# Substitutions in a minibinder against a cupin domain

The target was a cupin type-2 domain-containing protein from Actinomycetota.

Target sequence: MEPQFVLFDDIRAFDLAPGVSGRPLFGEGAMLNLIEFEPGATVPSHSHEHEQLGMVLRGMQALVVDGVAHELEPFEGYVLPGGVEHSAYCGPEGALVLDVFRPVREDYRERWQVLASA

Starting binder: RRERTLRELAEAQFEDIKSRLLGGEVDAAKELADYLYGSFKYDLETSPGDHREDLVVLDELYEEIVELAQ

A model of the two together, with the target as the first chain:
């Protein structure tokens, strides 16, 4: 894989859930996903085997794990081990969040590429 | 870094929805309320502990939006 240098605004977004979009950057062993929540949007409870790390960049994201909501403000971060069930909510102005997945979410790559196909 | 109960989070989210509905975004606010109600209901029903009172509060928050949207 060759080095890549990008402006995330140039990466095409794809929908993760109603009112939640992601702009992905795919490495070989890991990926980034720049996630935008519209005000009031949510990602319903789910799990995946990928380790997920992240940081809030703007607004507030609430991550729910085991019935506890963890509200995160800009520059606060998290690690979700593989298999941990979680849901995500956001504050009244939405949220901008940078997530890291290890290994690469191949399901996201497929969804993102399908939307790019003509 | 602030921890909240699911009830506290739901109260905040539905207050925001109510404000949007009263500001004229009736259809969008109702659609959002339907979606959030389902998500919070699932989270409460699957969380450890007794959430019966929290589910009653959630139902009341949602019913208020439904009534205002009619």

Every structure and every effect of a substitution was predicted by computation, not measured.

## The binder's N-terminal strand and the loop after helix 2

The first design carried p.Ser47Glu and ranked worse than the start, which remained the working design. Ser47, in a binder loop, had only grazed target Asp66 and Gly67. Glutamate settled against Gly67, but may have brought its negative charge too near Asp66. Binder Arg1 and Arg2 also lost polar contacts.

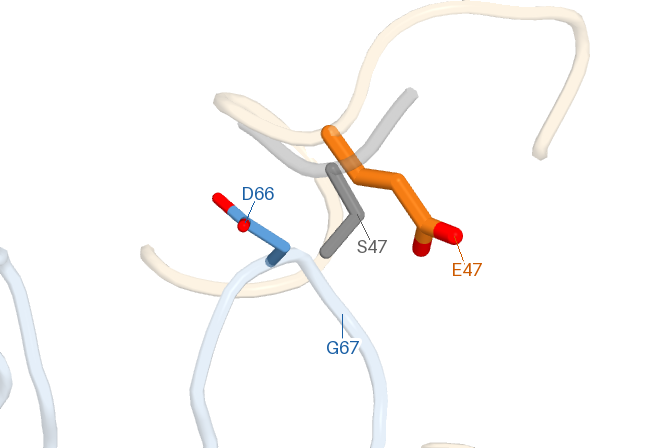
p.Ser47Glu beside target Asp66 and Gly67, with the old side chain gray, the new one orange and target residues blue. In every panel, a dashed line is a polar contact in that particular model; the discussion ignores those that don't recur across predictions.

In the binder's strand, p.Glu3Ser gave a predicted loss. Glu3 had rested against target Val68 and His70, which serine scarcely reached. Glutamate's length probably mattered, since even a charged side chain can pack through its methylene groups.

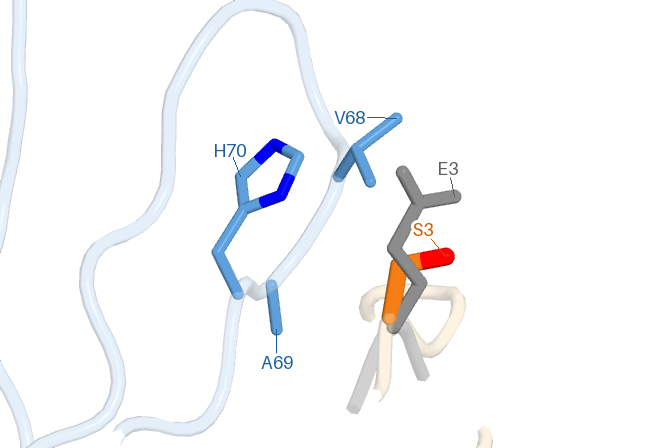
p.Glu3Ser with target Val68, Ala69 and His70.

Next door, p.Arg4Tyr lowered predicted affinity. Tyrosine kept the backbone hydrogen bond to target Ala69 and still lay against target Glu71, but exchanged arginine's salt bridge to Glu71 for a hydrogen bond. Binder Arg1 also lost its backbone hydrogen bond to target Glu76.

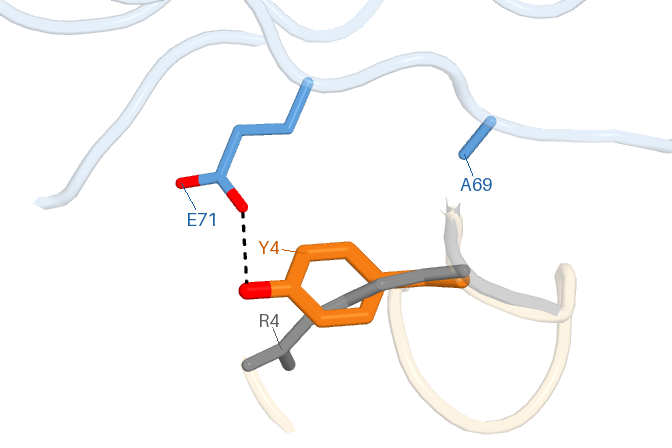
p.Arg4Tyr opposite target Ala69 and Glu71.

At the same position, p.Arg4Val ranked better and became the working design. Valine also gave up the salt bridge while retaining the backbone bond to target Ala69 and the packing against Glu71, so the charge pair was dispensable. Beta-branched residues favor an extended backbone, which may have steadied the pairing of binder and target strands.

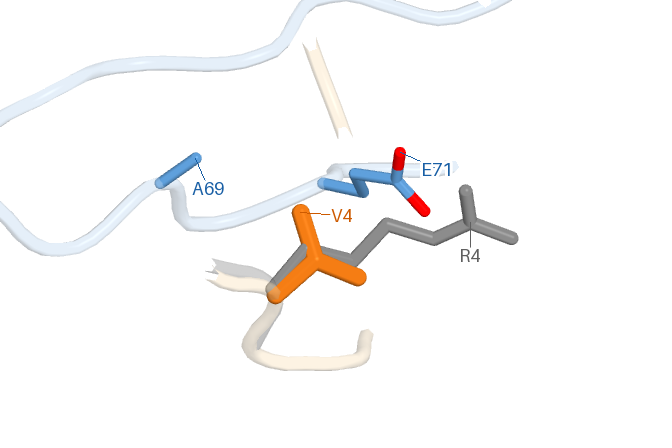
p.Arg4Val opposite target Ala69 and Glu71.

## Helix 2 and the strand pairing

In helix 2, p.Tyr35Val improved the modelled interface and was kept alongside Val4. Tyrosine had leaned on target Pro18 and Thr42, whereas valine met Pro18 and Pro44, and binder Leu36 came away from Thr42. A compact nonpolar group may fit these proline-bearing loops more easily than a large ring.

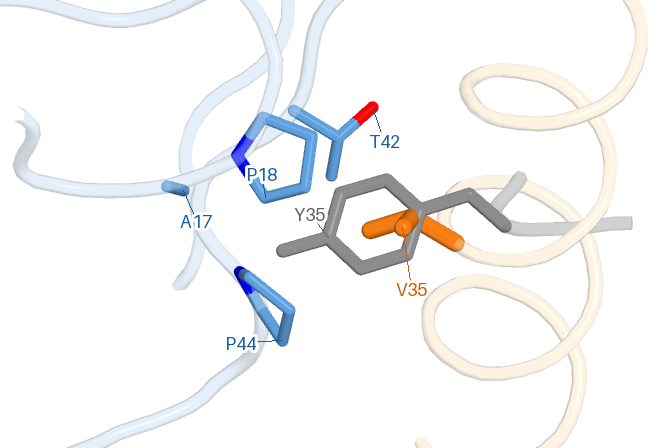
p.Tyr35Val among target Ala17, Pro18, Thr42 and Pro44.

Back on the strand, p.Val4Gln was predicted to bind worse than the working design. Glutamine preserved valine's contacts with target Ala69 and Glu71 and added a hydrogen bond to Glu71. That bond apparently did not make up for replacing a strand-favoring residue with a flexible one.

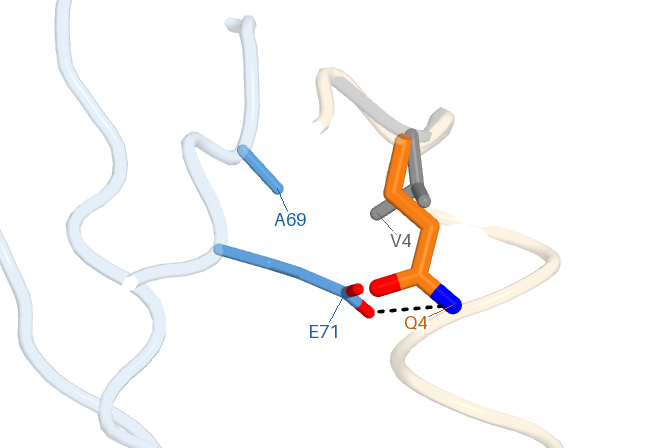
p.Val4Gln facing target Ala69 and Glu71.

With p.Ser39Tyr, in helix 2, the modelled interface deteriorated sharply. Serine had nestled against target Pro44 and Tyr89 and hydrogen-bonded to the latter. Tyrosine reached target Thr42 as well, but lost the hydrogen bond. Binder Gln13 and Asp16 also stopped packing against target Tyr89 and Pro92, respectively, suggesting that the ring was too bulky for the helices to seat as before.

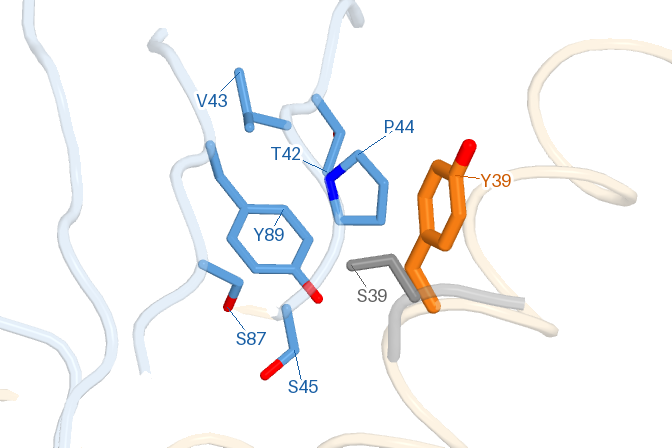
p.Ser39Tyr with target residues including Thr42, Pro44 and Tyr89.

The loop substitution p.Pro48Gln left the ranking essentially unchanged and was not kept. In the working design, proline only brushed target Asp66, and glutamine found no lasting partner, so there was probably little to lose.

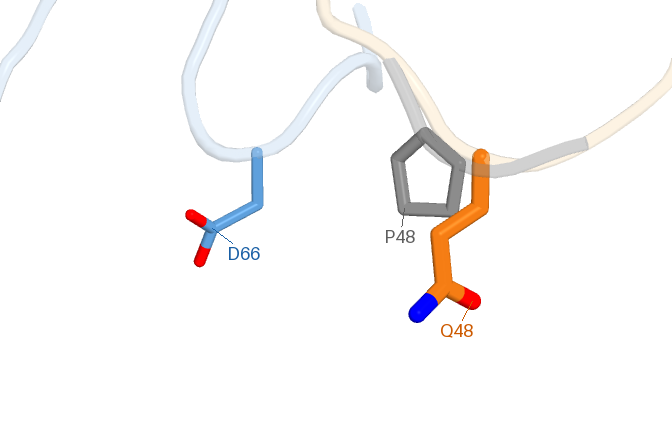
p.Pro48Gln near target Asp66.

## Around target Gly40, Tyr89 and Glu71

In helix 1, p.Ile17Thr ranked worse. Isoleucine had lain against target Gly40, while threonine made no consistent contact, and binder Arg2, Gln13 and Asp16 lost packing too. Glycine leaves the loop backbone open to a nonpolar partner, a role that the shorter, polar threonine may fill poorly.

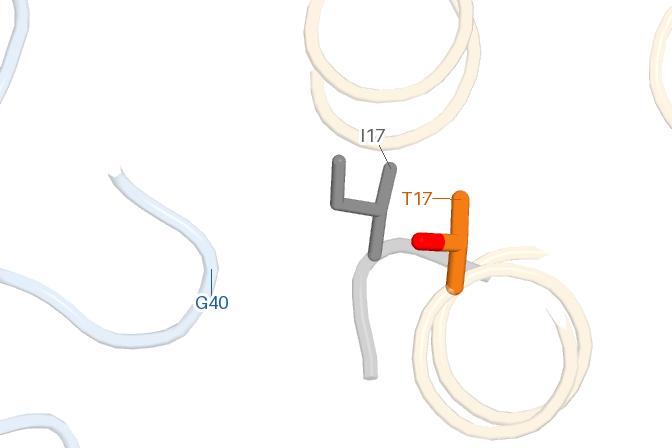
p.Ile17Thr beside target Gly40.

The helix 2 substitution p.Phe40Asn brought a large predicted loss. Phenylalanine had pressed against target Tyr89, which asparagine hardly met. Despite new contacts elsewhere, binder Leu9 and Ile17 lost packing, and binder Arg20 lost its salt bridge to target Glu38. The aromatic ring likely both covered Tyr89 and helped position helix 1.

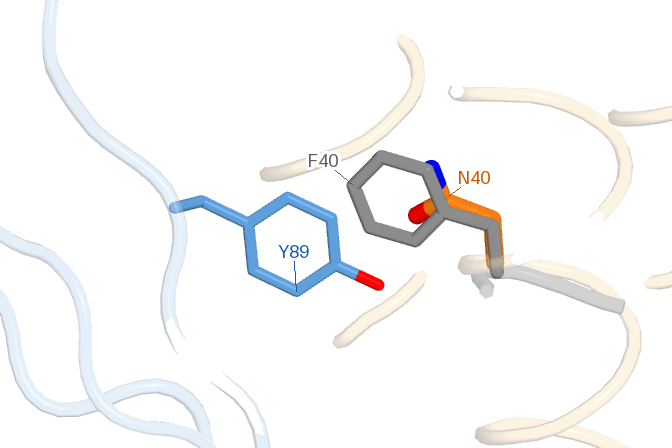
p.Phe40Asn next to target Tyr89.

On the strand, p.Val4Tyr made predicted affinity much lower. Tyrosine retained the contacts with target Ala69 and Glu71 and added a hydrogen bond to Glu71, but binder Arg1 lost its hold on target Leu72 and Glu76. Arginine, glutamine and tyrosine all formed polar contacts with Glu71 and all ranked below valine, which suggests that shape and backbone preference counted for more.

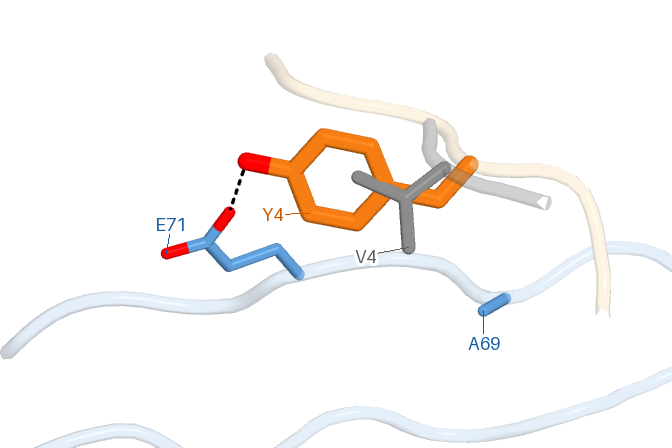
p.Val4Tyr across from target Ala69 and Glu71.

In helix 2, p.Leu36Ala produced a predicted gain and joined Val4 and Val35 in the working design. Leucine's packing against target Tyr89 disappeared, and alanine only skimmed target Thr42. Neighboring binder Val35 now rested on Thr42, however, so removing bulk may have let the helix sit more snugly against the loop.

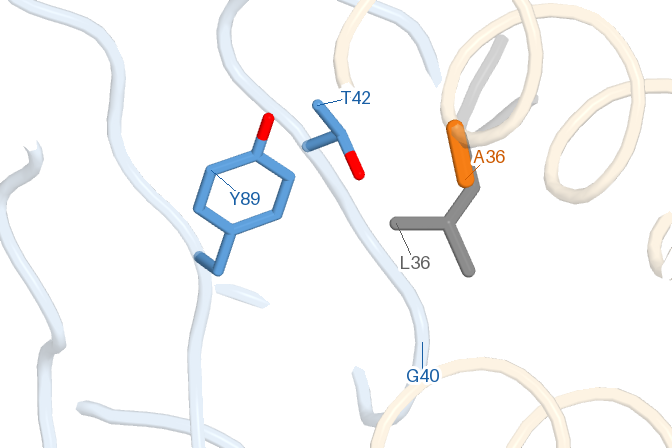
p.Leu36Ala with target Gly40, Thr42 and Tyr89.

At that same site, p.Ala36Ser ranked about level, and alanine stayed. Serine added hydrogen bonds to target Thr42 and the backbone of target Gly40, perhaps only repaying the cost of taking its hydroxyl out of water. Small size seemed to be the useful property of both residues.

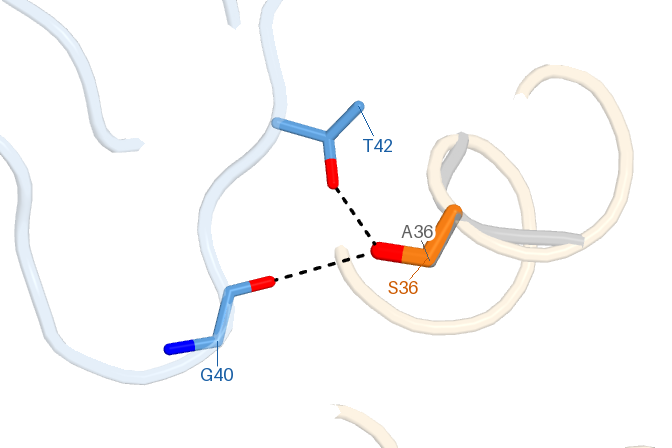
p.Ala36Ser beside target Gly40 and Thr42.

## The helices against the target's loops and sheet

In helix 1, p.Asp16Pro made no appreciable difference to predicted affinity and was set aside. Aspartate had contacted target Pro92, and proline extended that to Pro39 and Gly40. Proline's usual cost within a helix may have offset the broader contact.

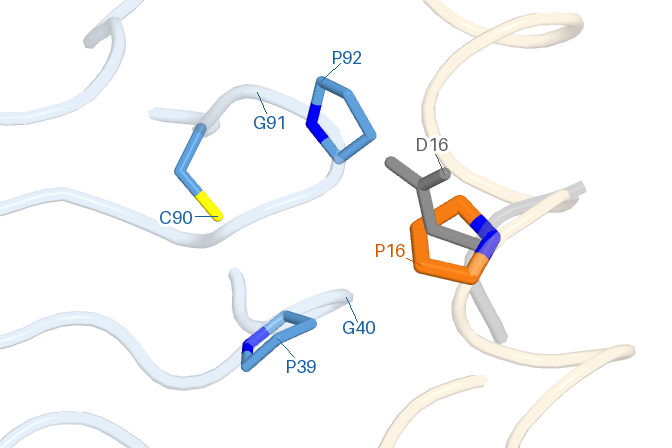
p.Asp16Pro with target residues including Pro39, Gly40 and Pro92.

Earlier in that helix, p.Leu9Phe ranked far worse. Leucine had fitted against Ala62 and Tyr89 in the target's strands. Phenylalanine kept both and also reached target Met60, so the contacts alone did not explain the drop. A rigid ring may simply have been the wrong shape for the space.

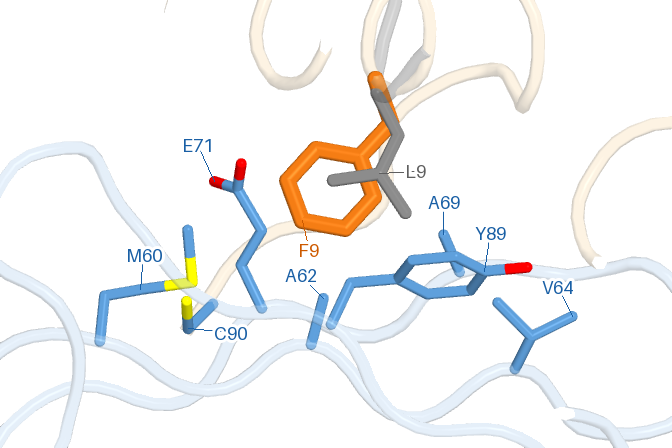
p.Leu9Phe among target residues including Met60, Ala62 and Tyr89.

The design with p.Glu31Arg, in helix 2, was predicted to bind about as well as the working design and was not carried forward. Both side chains lay against target Pro18, an uncharged partner, which may be why reversing the charge mattered so little.

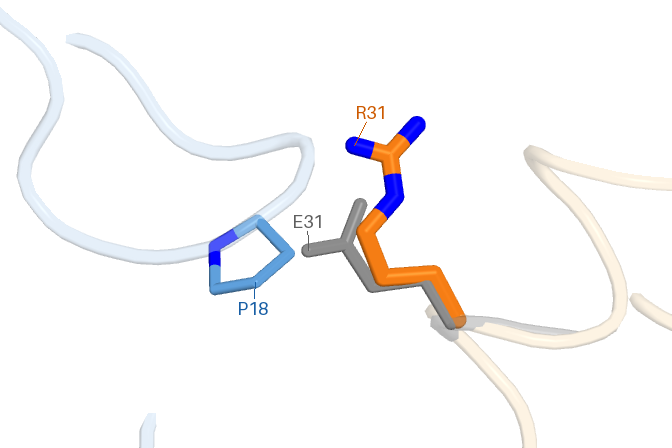
p.Glu31Arg next to target Pro18.

In helix 1, p.Ile17Val was roughly neutral, and Ile17 was retained. Valine preserved the contact with target Gly40. Because the similarly sized threonine had lost it in an earlier design, nonpolar character appeared more important here than length.

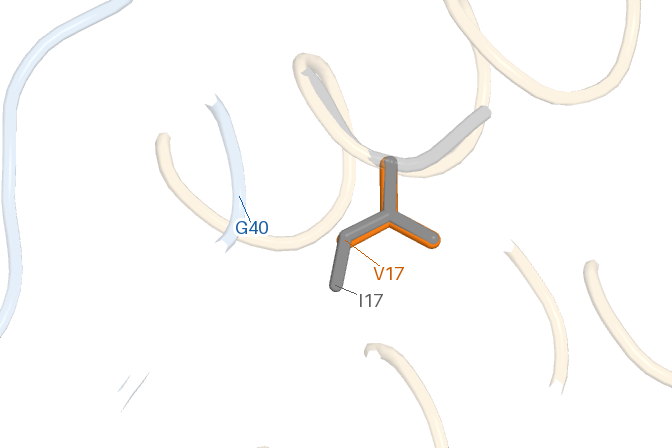
p.Ile17Val beside target Gly40.

Near the start of helix 1, p.Leu6Arg caused a steep predicted loss. Leucine had covered target Val64 and Gly67, while arginine made only glancing contact with them. Binder Gln13 also lost its hydrogen bonds to the backbone of target Gly40 and Ala41. A charged group probably suited this nonpolar patch badly and shifted the helix.

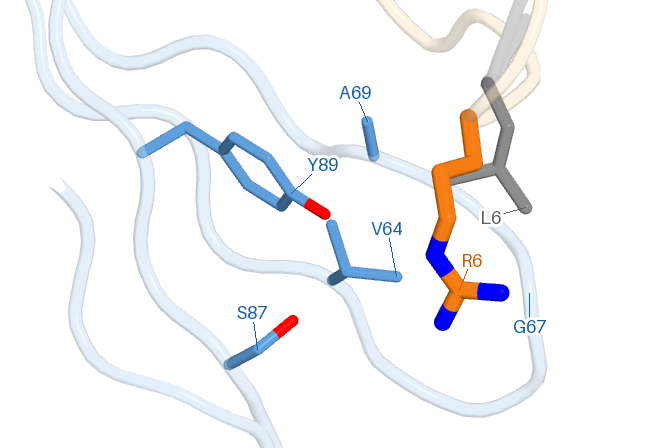
p.Leu6Arg with target Val64, Gly67, Ala69, Ser87 and Tyr89.

## The whole interface

The best design overall was p.Arg4Val/p.Tyr35Val/p.Leu36Ala, which ranked far better than the start.

Final binder: RREVTLRELAEAQFEDIKSRLLGGEVDAAKELADVAYGSFKYDLETSPGDHREDLVVLDELYEEIVELAQ

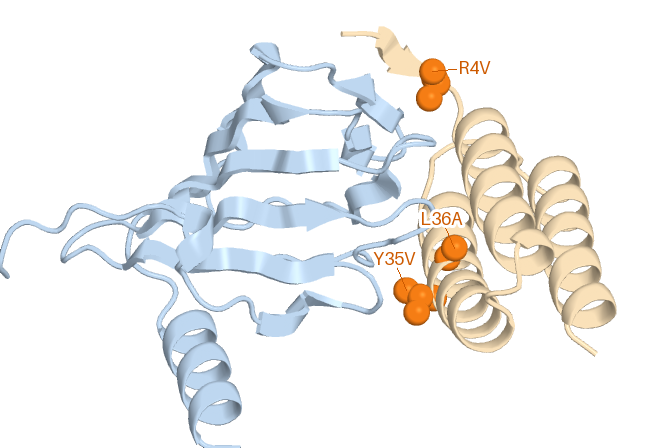
The final complex, with the target pale blue, the binder pale orange and the side chains that differ from the start as orange spheres.

The predictions favored a short binder strand paired with the backbone of target Ala69 and Glu71, with a long side chain at binder position 3 and valine at 4. Against the target's sheet, they favored binder leucines at 6 and 9 and phenylalanine at 40. Target Tyr89 was a hub, receiving packing from Leu9 and Phe40 and hydrogen bonds from binder Ser39 and Asp43.

Facing the target's loops, the preferred binder residues were isoleucine or valine at 17, compact valine at 35, and alanine or serine at 36. Binder Gln13, Arg20, Tyr42 and Asp43 supplied polar contacts but were never varied, while positions 16, 31 and 48 tolerated the substitutions tried.

The predictions argued against aromatic bulk at binder positions 4, 9 and 39, arginine at 6, polar replacements at 17 and 40, and glutamate at 47. Overall, they favored side chains that fitted the available space over those that merely added a hydrogen bond.